Student: The target is a nuclear transport factor 2 family protein from Sphingomonadales.

Target sequence: MPKQCTEVNLADWEDRIKRLEDAEAIRNLIASYGPAADRGDAKTVSEIWWKDGAYDVGGFGVSKGRVEIAALITGDTHRQLMAKGCAHILSPHEIDLEGDRATATGYSTVFRKSDSEYEAWRVSFNEWIFEKREDEWRAVLRVNRPVDGKGGLNEH

Starting minibinder sequence: NRRADRDEDRFRQLRNLLDILLPDGPDDADEDFDEYVEEALEAAARLAERIGRSGAGSAYRRLTREFAELRARAEAVREERRRSR

All structures and binding effects here are predictions from modelled interfaces, not measurements.

In the first trial, should Arg6Ile/Arg10Ile/Leu17Val be considered a predicted gain-of-binding variant?

Tutor: No, it is predicted to lose a great deal of binding. The binder's two arginines only graze the target, whereas Leu17, on its first helix, rests against target Ala70, Ala71 and Thr74. The shorter valine may not reach that patch, but the variant has no reliable placement, and the three changes cannot be separated.

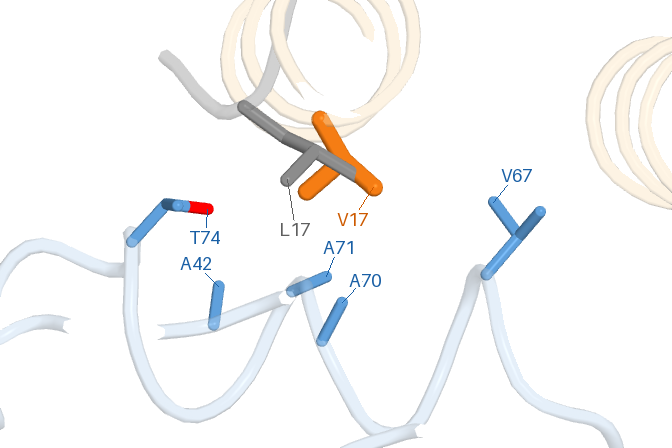
Leu17Val near target Ala70, Ala71 and Thr74, with the old side chain gray, the new one orange and target residues blue. Here and below, any dashes link polar atoms that lie close in one sampled model; the text follows the consensus of the predictions, so the two can differ.

Student: Is Glu35Asn/Tyr36Arg predicted to be the better binder?

Tutor: No, far worse, with no dependable binding mode. On the binder's second helix, Glu35 forms a salt bridge with target Lys51, while Tyr36 hydrogen-bonds to target Ser46 and touches Val67. Asparagine removes the negative charge, and arginine brings a positive one toward a surface already bearing lysines. Either could hurt.

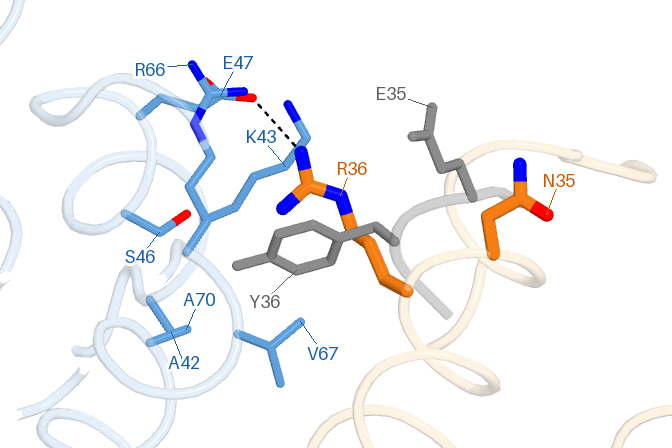
Glu35Asn/Tyr36Arg near target Lys43, Ser46, Arg66 and Val67.

Student: True or false: with Leu14Ser, modelled binding falls below that of the best design so far.

Tutor: True, far below. The binder's Leu14 lies against target Ala71. A small polar serine probably gives up nonpolar contact or weakens the first helix, though the variant's position is too uncertain to tell which.

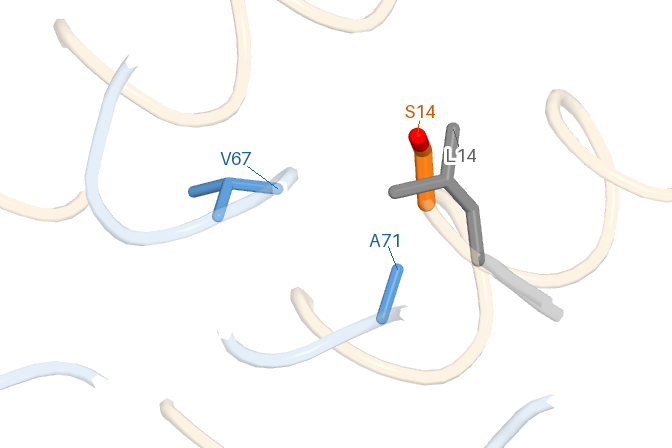
Leu14Ser near target Val67 and Ala71.

Student: I'm tempted to drop Leu14Lys/Asn16Ala/Leu17Phe. Would I miss a better predicted binder?

Tutor: No, drop it; computed binding declines sharply, and no convincing complex emerges. The binder's Asn16 hydrogen-bonds to the backbone of target Thr74 and leans on Arg79. Alanine cannot make that side-chain bond, lysine puts charge beside target Ala71, and phenylalanine may crowd Leu17's niche. Any of these could contribute.

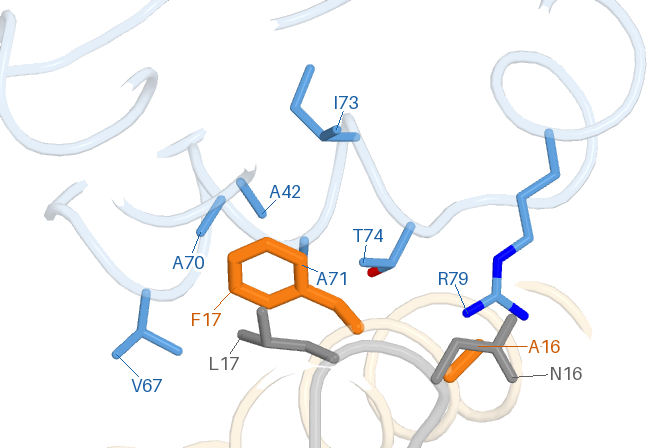
Asn16Ala/Leu17Phe laid onto the earlier design's pose, near target Ala70, Ala71, Thr74 and Arg79.

Student: Does Arg6Glu/Arg12Met/Asn16Arg count as a predicted gain of binding?

Tutor: No, it is expected to lose binding, and its placement is unreliable. Methionine cannot keep the salt bridge from binder Arg12 to target Asp76, and arginine at 16 might repel target Arg79. The peripheral Arg6 changes too, so the cause stays open.

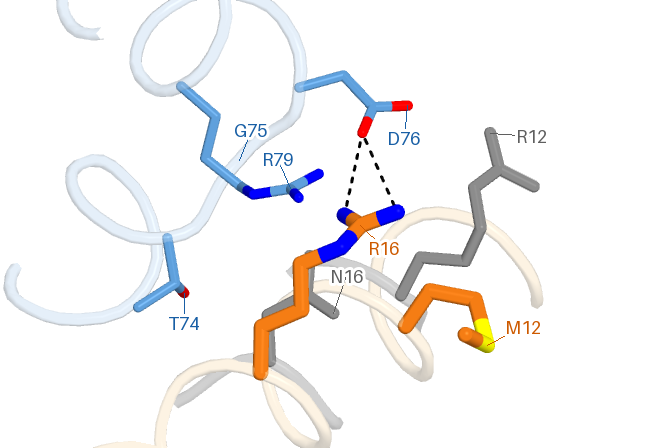
Arg12Met/Asn16Arg near target Thr74, Asp76 and Arg79.

Student: Is Gln13Lys predicted to bind better?

Tutor: No, much worse. The binder's Gln13 sits against target Ala71 and Gly75, with a backbone hydrogen bond to Thr74. Lysine yields no trustworthy pose; I infer that such a close approach leaves little room for a long, charged side chain.

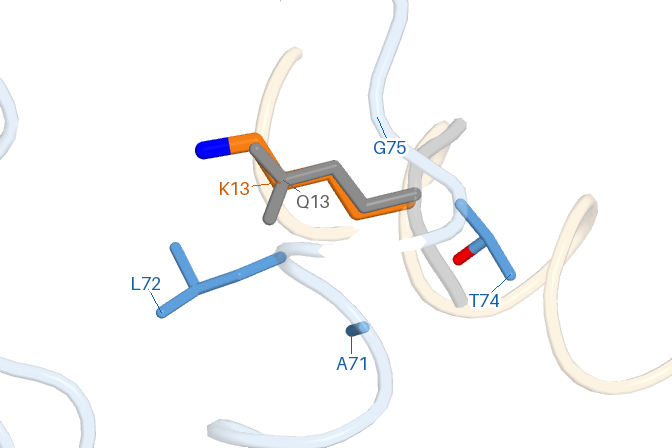
Gln13Lys near target Ala71, Thr74 and Gly75.

Student: True or false: Asn16Ser is expected to bind less well than the best design so far.

Tutor: True, and its position on the target becomes uncertain. Serine can hydrogen-bond, but may be too short to reach the backbone of target Thr74 and lie against Arg79 as asparagine does.

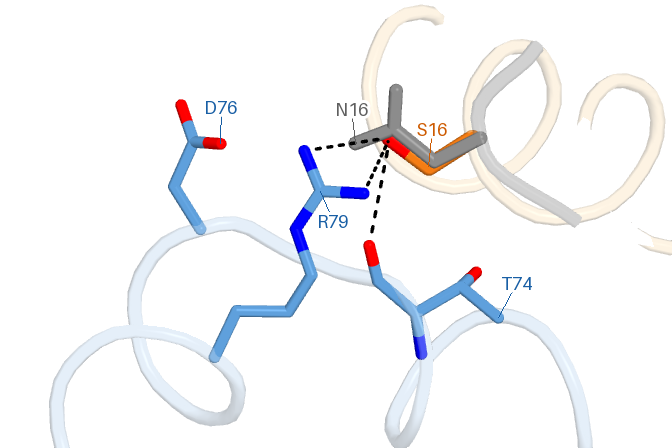
Asn16Ser near target Thr74, Asp76 and Arg79.

Student: Would setting aside Leu14Ala/Glu35Asp/Tyr36Asn mean missing a better predicted binder?

Tutor: No, modelled binding falls steeply, leaving no credible pose. All three binder side chains shrink. Aspartate keeps the charge but may fall short of target Lys51, while alanine and asparagine offer less surface to target Ala71 and Val67. None of these trials has improved on the starting design, so it stays.

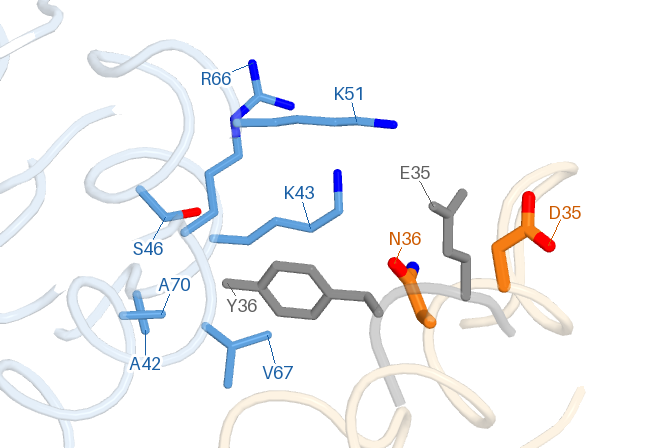
Glu35Asp/Tyr36Asn laid onto the earlier design's pose, near target Ser46, Lys51 and Val67.

Student: Should Ile20Gln be considered a predicted gain-of-binding variant?

Tutor: Yes, it is predicted to gain binding and becomes the best design so far. Isoleucine, on the binder's first helix, rests on target Thr74. Glutamine instead hydrogen-bonds to the backbone of target Gly40 and Ala42, where a loop meets a helix. Its amide probably satisfies polar groups that isoleucine cannot. Binder Leu21 also gains contact with target Lys43, while Leu14 leaves Ala71, so that particular contact appears dispensable here.

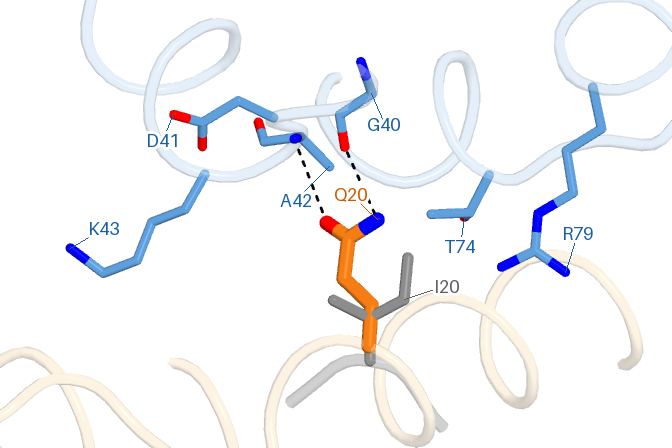
Ile20Gln near target Gly40, Ala42 and Thr74.

Student: Building on that, is Gln13Ala/Tyr36Met/Ala43Met predicted to be the better binder?

Tutor: Yes, far better, and all three changes carry forward. The binder's Ala13 loses target Gly75 but keeps Ala71 and the backbone bond to Thr74. Tyr36, which by now touches target Lys43 and Arg66 and bonds to Ser46, gives way to a methionine lying on Val67. Binder position 43, previously without steady contact, now reaches target Val67 and Glu68. Two flexible, nonpolar methionines covering an exposed valine could explain the gain, though no change is tested alone.

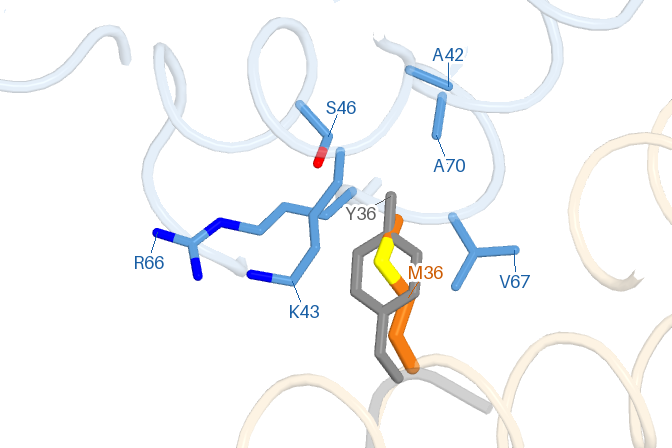
Tyr36Met near target Lys43, Ser46, Arg66 and Val67.

Student: True or false: Gly25Ala/Asp27Val/Phe33Leu weakens predicted binding relative to the best design so far.

Tutor: False; it is predicted to bind better, and all three are kept. The binder's Phe33 only brushes target Lys43, whereas leucine settles against it, plausibly along the lysine's nonpolar stem. Positions 25 and 27 make no steady target contact before or after, but could help by firming up the end of the first helix.

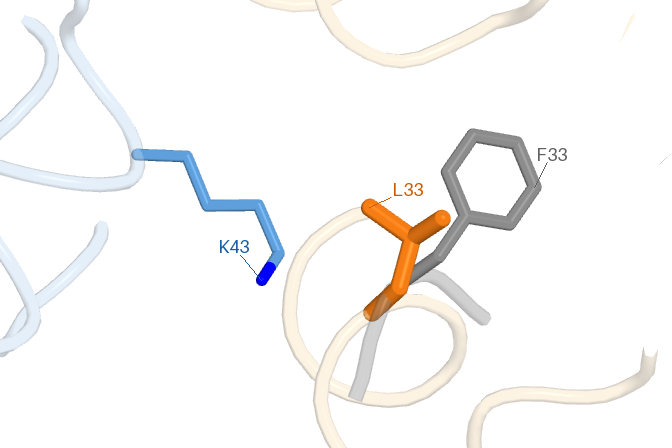
Phe33Leu beside target Lys43.

Student: I'm tempted to drop Pro26Ala/Ala59Gln. Would I miss a better predicted binder?

Tutor: Yes, keep it; computed binding improves, making this the best design so far. The contacts don't explain why: neither binder position engages the target, and Met36 loses a contact it has picked up with target Arg66. Removing proline may let the first helix end more regularly, but position 59, on the third helix, changes too.

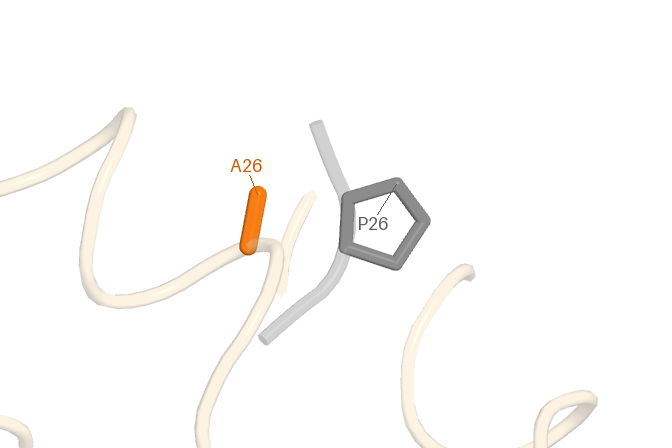
Pro26Ala, with no target residue close enough to draw.

Student: Is Arg2Glu/Arg3Gln a gain-of-binding variant in the predictions?

Tutor: No, it is about neutral and is not kept. Both positions lie at the start of the binder's first helix, without steady target contact in either form, so their charge seems to matter little.

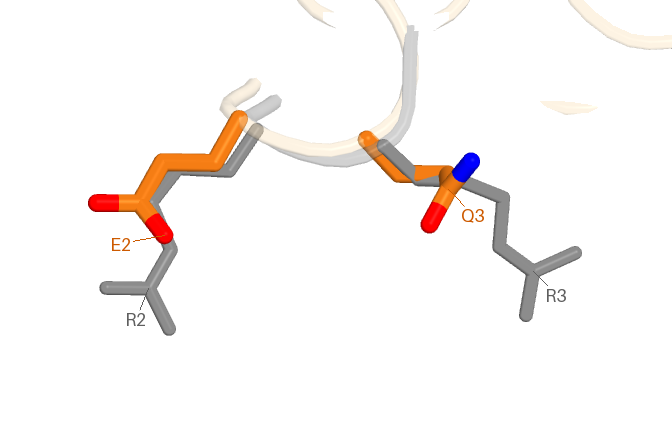
Arg2Glu/Arg3Gln, with no target residue in drawing range.

Student: Is Asp5Arg/Leu22Ile/Thr64Lys predicted to be the better binder?

Tutor: No, worse, so it is left out. None of these binder positions holds a target contact before or after, and Met36 even regains target Arg66, so contacts don't account for the loss. An effect on the binder's own fold is possible.

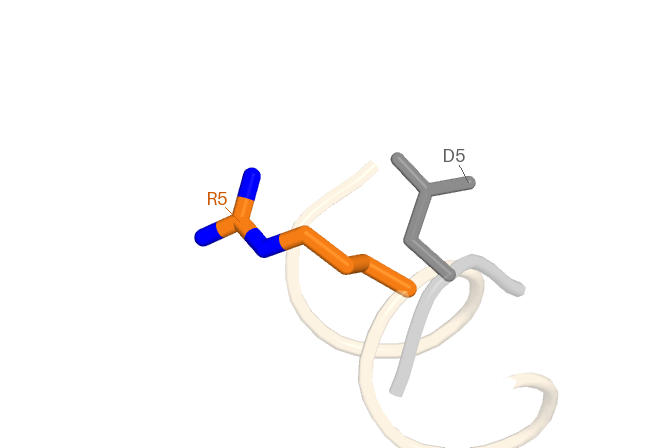
Asp5Arg, with no target residue near enough to show.

Student: True or false: with Glu42Arg/Glu80Ala, modelled binding no longer matches the best design so far.

Tutor: False; it is predicted to bind about as well, and is not adopted. These positions, on the binder's second and third helices, make no lasting target contact with either the old or new side chains.

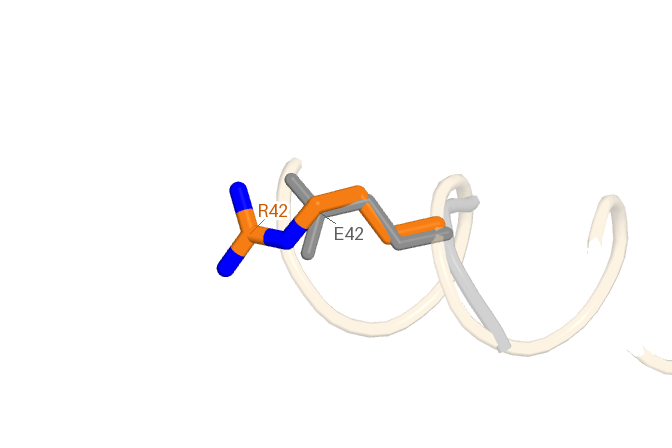
Glu42Arg, with no target residue close enough to draw.

Student: If I drop Glu42Arg/Glu75Ala, do I miss a better predicted binder?

Tutor: No, expected binding is about the same, so nothing carries forward. Again neither binder position engages the target. Reversing the charge at 42 appears tolerated in both pairings, even next to Met43.

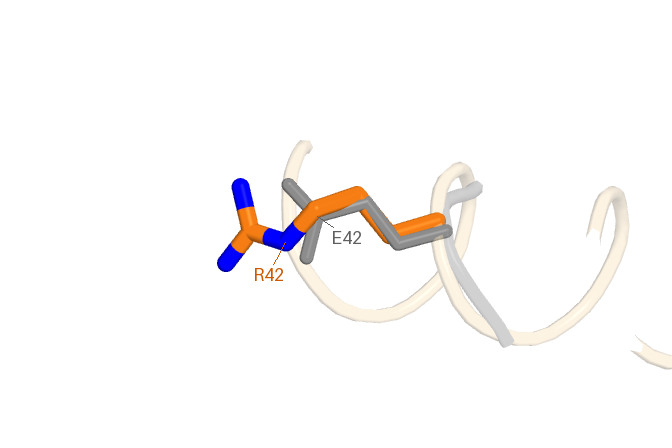
Glu42Arg, again without a target residue in drawing range.

Student: Should Asp9Ser be considered a predicted gain-of-binding variant?

Tutor: No, predicted binding is about unchanged, so Asp9 stays. That binder aspartate sits near the like charge of target Asp76. Serine replaces the pairing with a hydrogen bond, and Met36 regains target Arg66. Perhaps water already screens the repulsion, leaving little to gain.

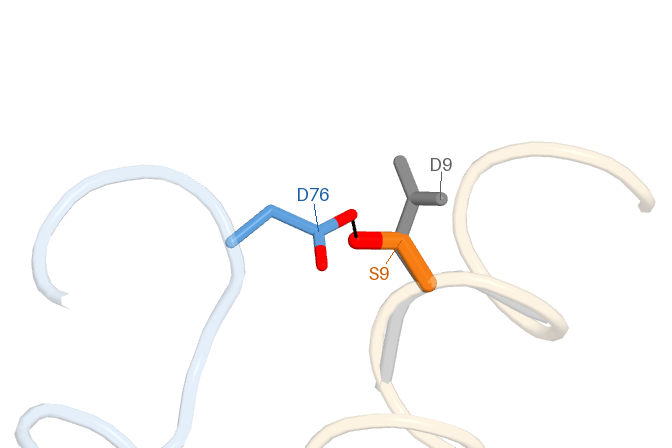
Asp9Ser beside target Asp76.

Student: Which design is best overall?

Tutor: The one combining Ile20Gln, Gln13Ala/Tyr36Met/Ala43Met, Gly25Ala/Asp27Val/Phe33Leu and Pro26Ala/Ala59Gln. It is predicted to bind far better than the start, with a confidently modelled interface.

Final sequence: NRRADRDEDRFRALRNLLDQLLPDAAVDADEDLDEMVEEALEMAARLAERIGRSGAGSQYRRLTREFAELRARAEAVREERRRSR

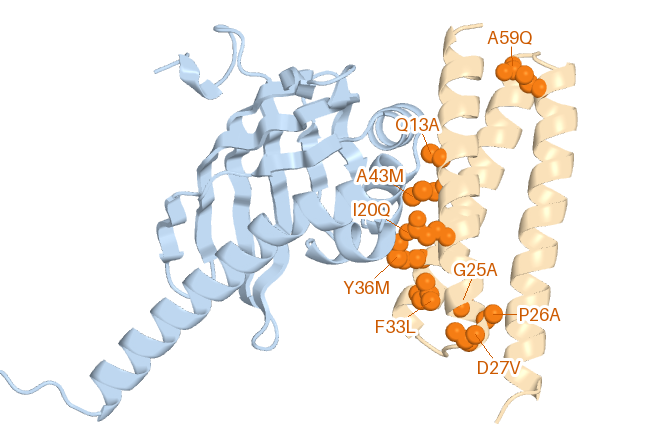
The whole final complex, with the target pale blue, the binder pale orange and side chains differing from the start as orange spheres.

Student: What does this target want from a binder?

Tutor: The predictions favor two helices combining nonpolar contact with hydrogen bonds to the target's backbone. On the binder's first helix, they favor a small Ala13 and a nonpolar Leu17 against the target's Ala70, Ala71 and Thr74 patch. Amides suit the positions facing backbone: Asn16 at target Thr74, and Gln20 at target Gly40 and Ala42.

On the second helix, they favor flexible, nonpolar Met36 and Met43 over target Val67, which binder Glu39 also touches. The target's lysines attract two kinds of partner: binder Leu21 and Leu33 lie against Lys43 while Asp30 pairs with its charge, and binder Asp32 and Glu35 form salt bridges with Lys51.

The predictions argue most directly against lysine at binder position 13 and serine at 14 or 16. Resizing Leu17, shortening Glu35 and placing arginine or asparagine at 36 are also suspect, though seen only in combinations. Changes away from the interface can shift predicted binding either way, and an extra hydrogen bond does not guarantee a gain.